Target, a predicted transcriptional regulator: MPDNKSLKPTESELEILQVLWDKGNATVREVHENLLTFKDVGYTTTLKLMQIMNEKGLVKRNDSFRTHIYKAAVNKEVTQKYMLNKFVSNLFGGSSSQLVMQALGDGKVTPEELDEIQSMLDQLKKKD

Starting design, a 75-residue minibinder: SLSPAGRAKAKRAARFALRILGRFKAKVREGLAEVAEAEAEAGGETEEIRERRHDHRANLAMFDYHERKAYKILQ

Predicted starting complex, target first:
Amino acid sequence: MPDNKSLKPTESELEILQVLWDKGNATVREVHENLLTFKDVGYTTTLKLMQIMNEKGLVKRNDSFRTHIYKAAVNKEVTQKYMLNKFVSNLFGGSSSQLVMQALGDGKVTPEELDEIQSMLDQLKKKD
Amino acid sequence: SLSPAGRAKAKRAARFALRILGRFKAKVREGLAEVAEAEAEAGGETEEIRERRHDHRANLAMFDYHERKAYKILQ
Repeated sequence: MPDNKSLKPTESELEILQVLWDKGNATVREVHENLLTFKDVGYTTTLKLMQIMNEKGLVKRNDSFRTHIYKAAVNKEVTQKYMLNKFVSNLFGGSSSQLVMQALGDGKVTPEELDEIQSMLDQLKKKD
Repeated sequence: SLSPAGRAKAKRAARFALRILGRFKAKVREGLAEVAEAEAEAGGETEEIRERRHDHRANLAMFDYHERKAYKILQ
């Protein structure tokens, strides 16, 4: 199981995890091809980083074939929740209400958007 | 297989998400500016400054990912 250091992916590591979460599993070439759709990166750089990520426990490599297949070893929802909590902690003092005010507070929320937000709040109250 | 009404609703949600993500990214950029000021005042990168920069950059990558998914819905 990854330790706490393995749960803090760098920007580049997170981008690779995001490809793997979407694809399920992939070769280095498949990951690299996907990264090229939104960043400029070399194949060798991607290969080396994925090898490092395997050593750190962020991904798992399947060695049963000549071409190695990788999958994310960390859960998407858990990782994204951790990162959102850090975002709120670092920039909003840990306040969820301040986060909501930042998201909504410039006065450009349409009436339709307000209705959808109200619907979401109503559903959350219903679950309680 | 979404109906025309379902597609229209999905596109409205995607446009709203993109506006929120834009505001969150702007807040992260403010944080990166604060890190840069702290680095200048400290005369270099401390471990705390490195951690803060790392967290901000990771948050940008997370928000960029969700923006790409939202943009796909609009196509």

The binder lays two helices across a mostly helical site. Helix 1 covers a hydrophobic patch around target Phe87, Leu91, Phe92 and Leu99, and reaches the target's acidic Asp106 and Glu113. Helix 2 runs from target Lys8, past Met83, to a polar cluster of Gln18, Asp22 and Lys76.

All structures and binding effects here are computed, not measured. Each candidate carries one or more swaps and is compared with its parent, the best design up to that point.

## Candidate 1: position 58

Ala58Trp, on helix 2, is expected to reduce affinity. Alanine only grazes target Pro9, Leu14 and Met83, whereas tryptophan presses against them, reaches Lys8 and Tyr82, and hydrogen-bonds to the Pro9 backbone. Meanwhile, binder Arg19 loses its hydrogen bond to the backbone of target Lys108. The large ring may be hard to accommodate despite its added contacts.

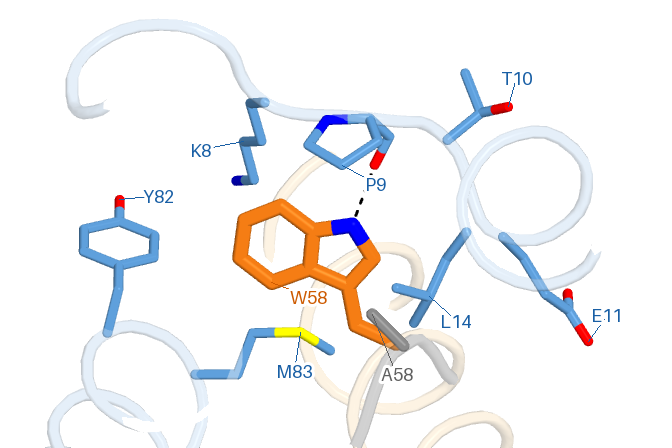
Ala58Trp beside target Pro9, Leu14 and Met83, with the old side chain gray, the new one orange and target residues blue. These views use one predicted model apiece and draw its polar contacts as dashes; the description keeps to bonds found in a majority of the models.

## Candidate 2: position 68

With Arg68Met, predicted affinity falls. Arginine, late in helix 2, rests against target Phe38, while methionine finds no lasting partner. Arginine's flat, charged tip often pairs well with aromatic rings, which may be what methionine lacks.

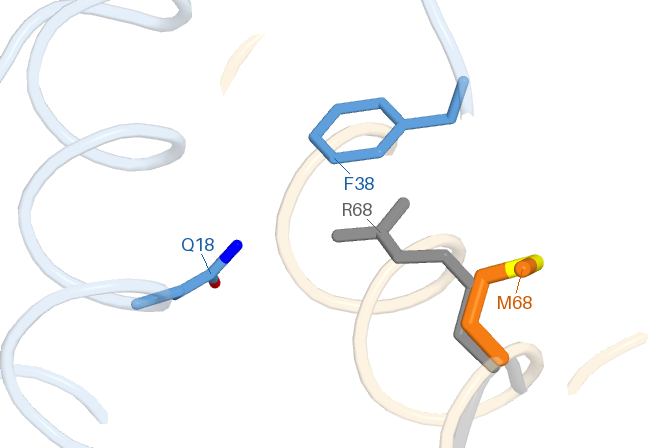
Arg68Met with target Gln18 and Phe38.

## Candidate 3: positions 19, 62 and 65

Arg19Tyr/Met62Gln/Tyr65Asp is predicted to impair binding severely. In the parent, Arg19 forms a salt bridge with target Glu113, Met62 lies against target Gln80 and Met83, and Tyr65 hydrogen-bonds to target Asp22 and Lys76. The candidate cannot be placed reliably, so its contacts are unknown, though aspartate could repel target Asp22.

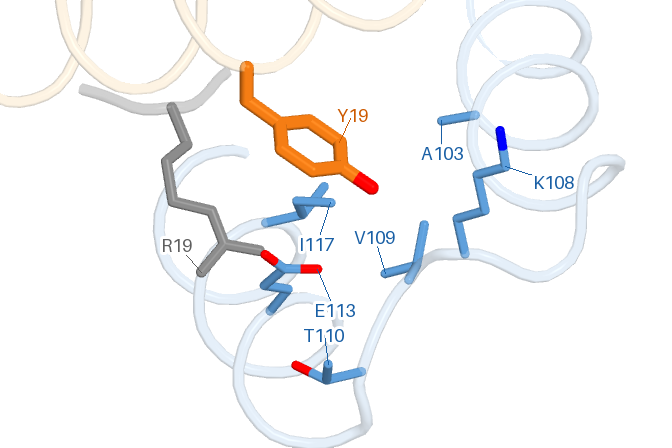
Arg19Tyr with target Lys108 and Glu113.

## Candidate 4: positions 12, 20 and 57

The modelled interaction gets weaker with Arg12Tyr/Ile20Leu/Arg57Thr. On helix 1, Tyr12 meets target Glu112 and Glu116 more fully than arginine does, but Leu20 gives up isoleucine's contact with target Ala103. On helix 2, Thr57 still touches target Glu11. Removing positive charges near glutamates may contribute, as may the lost packing.

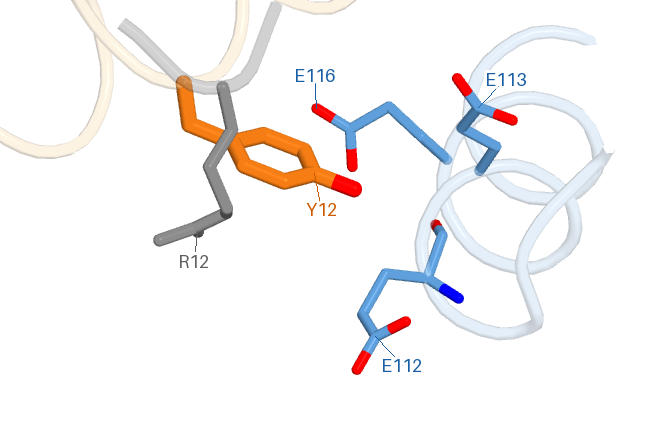
Arg12Tyr with target Glu112, Glu113 and Glu116.

## Candidate 5: position 12

Arg12His leaves predicted affinity about level, and the parent stays. Arginine merely brushes target Glu112 and Glu116, and histidine brushes only the latter. So loosely engaged a position probably contributes little with either side chain.

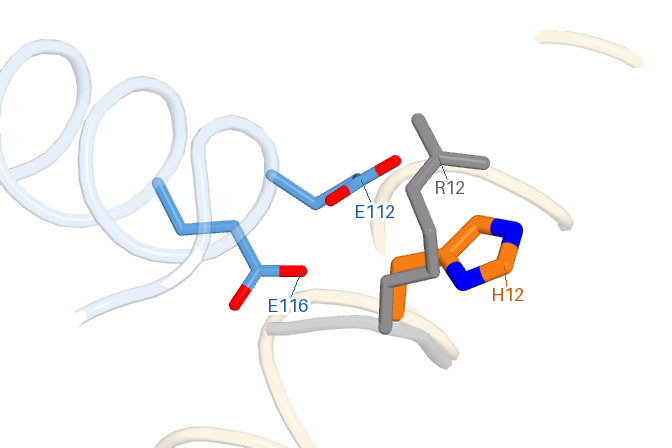
Arg12His with target Glu112 and Glu116.

## Candidate 6: positions 23, 27 and 61

Arg23Phe/Lys27Met/Ala61Ser is expected to reduce affinity greatly. Phe23 settles against target Phe92, Gln102 and Ala103, but forfeits arginine's salt bridge to target Asp106 and hydrogen bond to the Ala103 backbone. Met27 keeps target Leu91 and loses Phe92, while Ser61 stays as peripheral as alanine. The new packing may not repay the lost polar contacts.

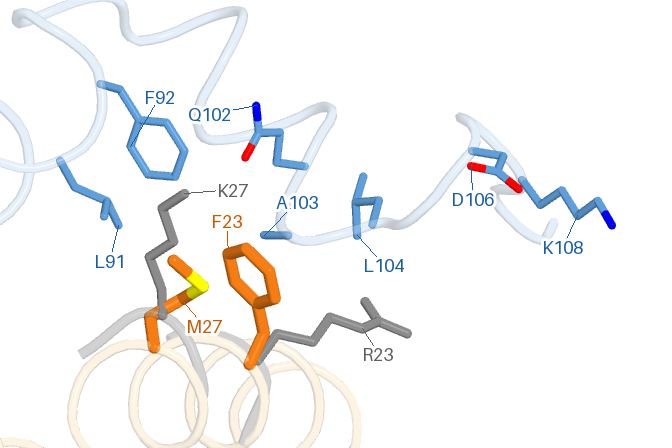
Arg23Phe and Lys27Met with target Leu91, Phe92, Ala103 and Asp106.

## Candidate 7: positions 12, 55 and 65

Predicted affinity falls steeply with Arg12Lys/Asp55Arg/Tyr65Leu, and no dependable complex emerges. The parent's Asp55 pairs with target Lys8 and Lys86, so arginine would bring like charges together. Leucine at 65 has no hydroxyl for target Asp22 and Lys76. Either change could be costly.

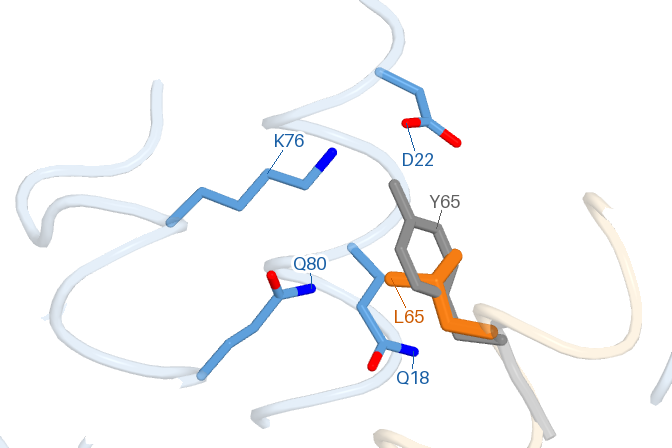
Tyr65Leu, laid onto the parent's pose, with target Gln18, Asp22 and Lys76.

## Candidate 8: position 55

The modelled interaction is essentially unchanged by Asp55Thr, which is not kept. Aspartate forms salt bridges with target Lys8 and Lys86 and a hydrogen bond with Asn90, whereas threonine only skims Lys86 and Asn90. These bonds may bring little net benefit, as is common when water competes for charged groups.

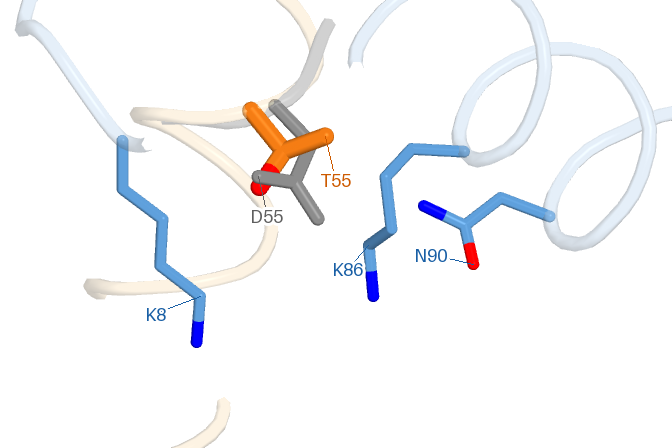
Asp55Thr with target Lys8, Lys86 and Asn90.

## Candidate 9: positions 61, 65 and 68

Ala61Glu/Tyr65Glu/Arg68Ala is predicted to impair binding heavily, leaving the binder's placement uncertain. The swaps remove the tyrosine from the target's polar cluster and the arginine from target Phe38. They also add negative charge near target Glu11, Glu15 and Asp22, so repulsion is plausible.

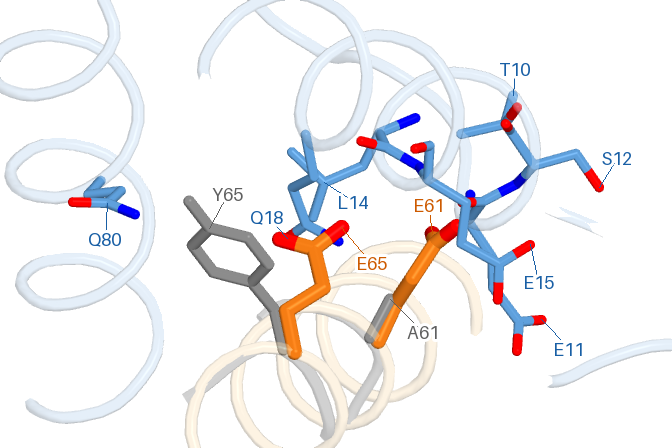
Tyr65Glu and Ala61Glu, laid onto the parent's pose, with target Glu11, Glu15 and Gln18.

## Candidate 10: position 63

Phe63Ile makes the modelled interaction weaker. Phenylalanine on helix 2 sits against target Phe87, which the shorter, branched isoleucine scarcely reaches. Gains elsewhere, including binder Phe24 against target Phe92, apparently cannot replace that contact between rings.

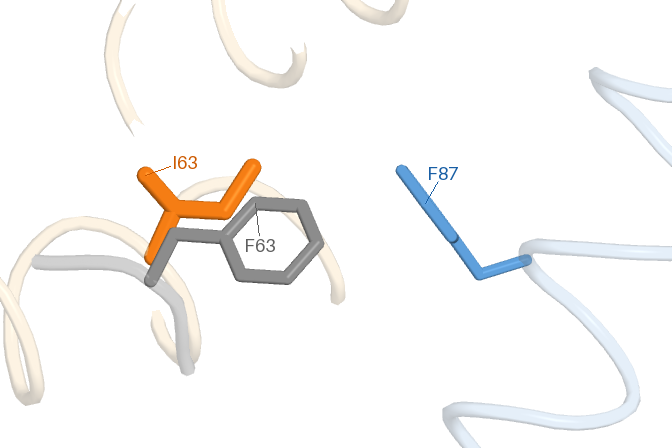
Phe63Ile with target Phe87.

## Candidate 11: position 58

With Ala58Tyr, predicted affinity falls sharply. Tyrosine turns alanine's light touch on target Pro9, Leu14 and Met83 into full packing, so the contacts alone do not explain the result. As with tryptophan, a rigid ring may fit poorly here.

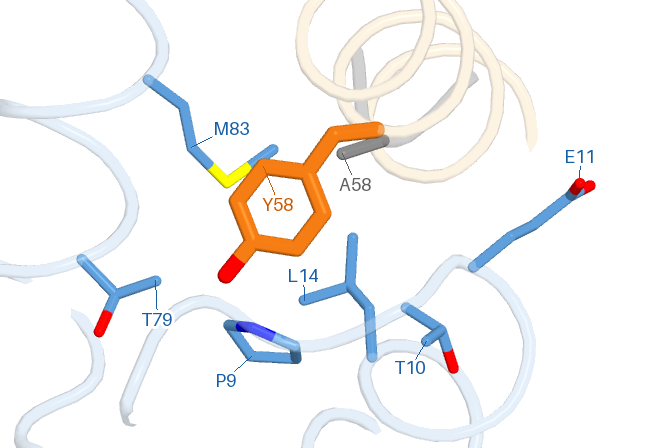
Ala58Tyr with target Pro9, Leu14 and Met83.

## Candidate 12: positions 57, 58 and 68

Arg57Pro/Ala58Phe/Arg68Ser is expected to reduce affinity drastically, and yields no trustworthy binding arrangement. The arginines that meet target Glu11 and Phe38 are gone, and another ring occupies position 58. Proline, which lacks a backbone hydrogen-bond donor, may also distort helix 2.

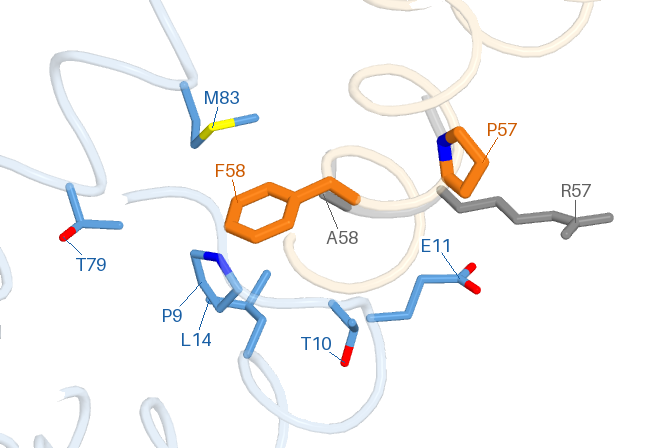
Ala58Phe and Arg57Pro with target Glu11, Leu14 and Met83.

## Candidate 13: positions 13, 23 and 57

Ala13Arg/Arg23Trp/Arg57Lys is predicted to improve binding, and becomes the parent. Trp23 spreads over target Phe92, Leu99, Gln102, Ala103 and Lys108, and replaces arginine's salt bridge to Asp106 with a hydrogen bond. Binder Lys27 now supplies that salt bridge and also bonds to target Gln102. Arg13 only grazes target Glu116, and Lys57 retains the contact with target Glu11.

Tryptophan offers both a broad face and a hydrogen-bond donor, which phenylalanine lacks. That plausibly suits this patch, but the swaps' contributions cannot be separated.

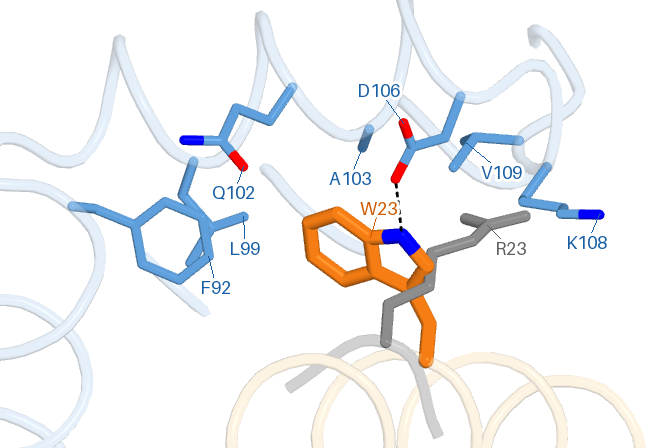
Arg23Trp with target Phe92, Leu99, Gln102 and Asp106.

## Candidate 14: position 24

Phe24Tyr is expected to reduce affinity. The ring keeps target Phe87 and adds Leu84 and Leu99, but binder Lys27 loses its bonds to target Gln102 and Asp106, and binder Trp23 leaves target Lys108. A hydroxyl in these hydrophobic surroundings may unsettle the neighbouring side chains.

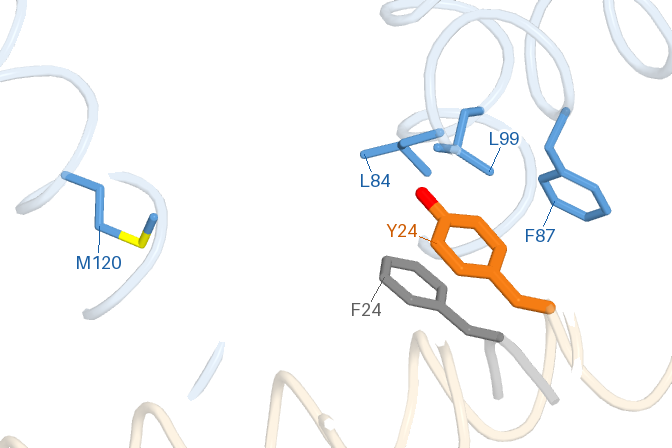
Phe24Tyr with target Leu84, Phe87 and Leu99.

## Candidate 15: positions 27, 55 and 61

The modelled interaction gets much weaker with Lys27Arg/Asp55Ile/Ala61Ile. Arg27 keeps the bridge to target Asp106 but trades Phe92 and Gln102 for Phe87. Ile55 exchanges polar bonds for packing on target Lys86 and Phe87, and Ile61 presses on target Glu11, Leu14 and Glu15. Binder Tyr65 loses its hydrogen bond to target Lys76, suggesting that the added bulk disturbs the fit further along helix 2.

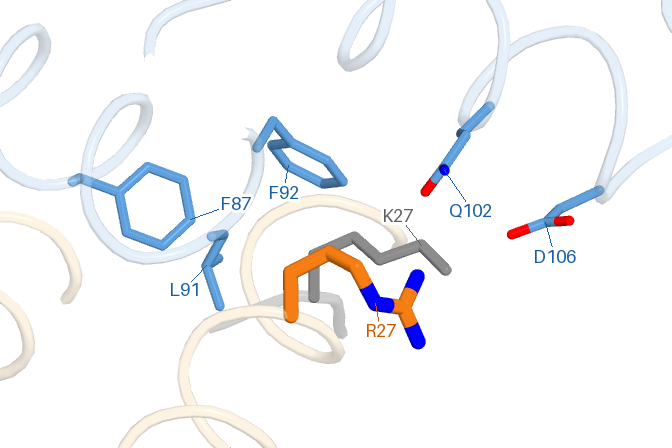
Lys27Arg with target Phe87, Phe92, Gln102 and Asp106.

## Candidate 16: position 58

Predicted affinity rises with Ala58Leu, which is carried forward. In the parent, alanine rests only on target Met83, while leucine also reaches Lys8 and Leu14. Some nearby contacts lapse, including binder Lys57 with target Glu11. Leucine probably fills the space more comfortably than the aromatic rings, although those were tried on a different parent.

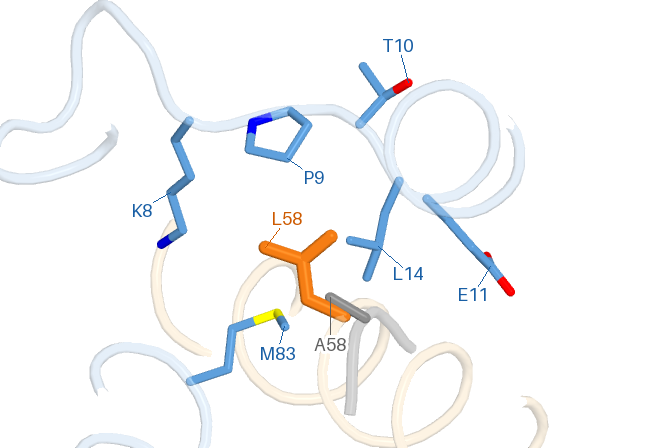
Ala58Leu with target Lys8, Leu14 and Met83.

## Candidate 17: position 63

On this parent, Phe63Ile is predicted to impair binding severely. Isoleucine loses hold of target Phe87, and on helix 1, Ile20 parts from target Lys108 and Ile117, and Leu21 from target Met120. The phenylalanine may therefore help seat both helices.

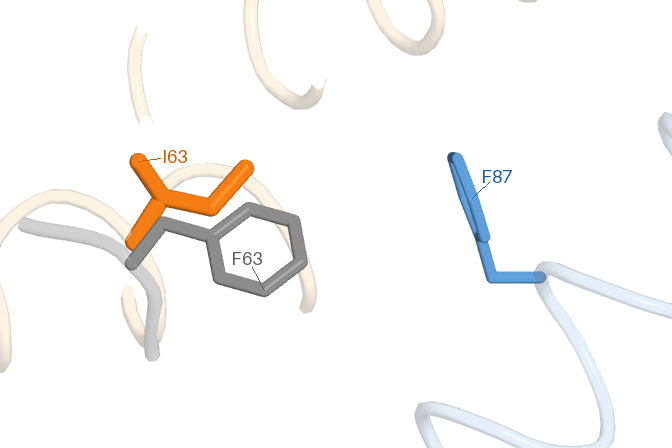
Phe63Ile beside target Phe87.

## Candidate 18: positions 27, 31 and 62

Lys27Gln/Gly31Trp/Met62Gln makes the modelled interaction far weaker. Gln27 touches target Leu91 in place of Phe92, Gln102 and Asp106. Trp31 covers target Phe87, Asn90 and Leu91, where glycine makes little contact, and Gln62 keeps methionine's partners. The binder shifts, and its Phe16 loses target Val109 and Glu116. Added bulk, lost charge or greater polarity at 62 could each contribute.

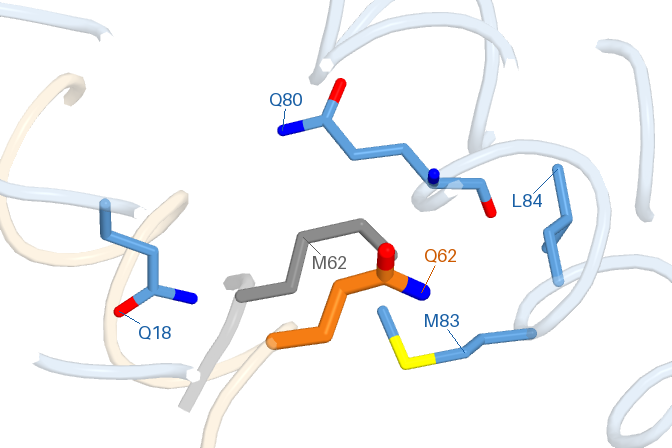
Met62Gln with target Gln80, Met83 and Leu84.

## Candidate 19: positions 16, 58 and 59

With Phe16Leu/Leu58Ala/Asn59Gly, predicted affinity falls a long way. Leu16 keeps target Glu113 and Ile117 but misses Val109 and Glu116, and Ala58 surrenders leucine's packing. Gly59 loses asparagine's contact with target Phe87 and its hydrogen bond to the Met83 backbone. Every swap shrinks an interface side chain, and glycine may also loosen the helix. The parent stays.

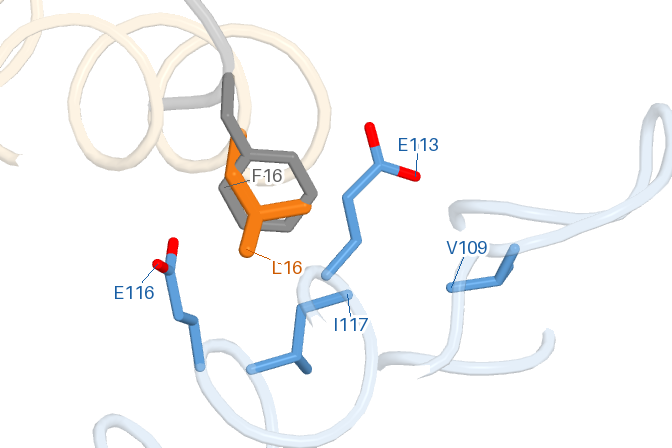
Phe16Leu with target Val109, Glu113, Glu116 and Ile117.

## The resulting design

The best design is candidate 16, which carries Ala13Arg/Arg23Trp/Arg57Lys/Ala58Leu. Its interface is modelled with confidence, and it is predicted to bind far better than the start.

Final sequence: SLSPAGRAKAKRRARFALRILGWFKAKVREGLAEVAEAEAEAGGETEEIRERRHDHKLNLAMFDYHERKAYKILQ

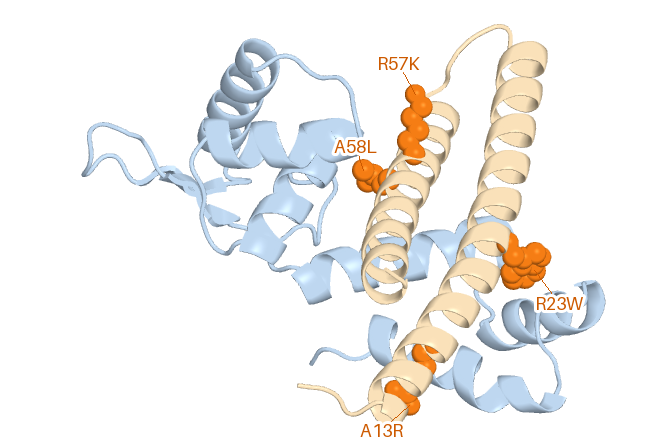
The final complex, with the target pale blue, the binder pale orange and side chains that differ from the start as orange spheres.

## What this target wants

On helix 1, the predictions favor hydrophobic packing edged with polar bonds. Binder Phe16 lies against target Val109 and Ile117, and binder Phe24 against target Phe87 and Leu99. Binder Trp23 and Lys27 share target Phe92 and Asp106, while binder Arg19 pairs with target Glu113. Of these positions, only 24 is tested alone.

On helix 2, they favor leucine at 58 for target Leu14 and Met83, phenylalanine at 63 for target Phe87, and arginine at 68 for target Phe38. Combined swaps also suggest keeping binder Asn59 and Met62 near target Met83, and binder Tyr65 bonded to target Asp22 and Lys76. Binder positions 12 and 55 are more forgiving, accepting histidine and threonine respectively.

The predictions argue against aromatic rings at 58, a hydroxyl on the ring at 24 and isoleucine at 63. Less directly, they disfavor acidic residues at 61 and 65, and proline or glycine in the middle of helix 2. Overall, they favor side chains that fill the available space while preserving their neighbours' bonds, since added contact alone often fails to raise predicted affinity.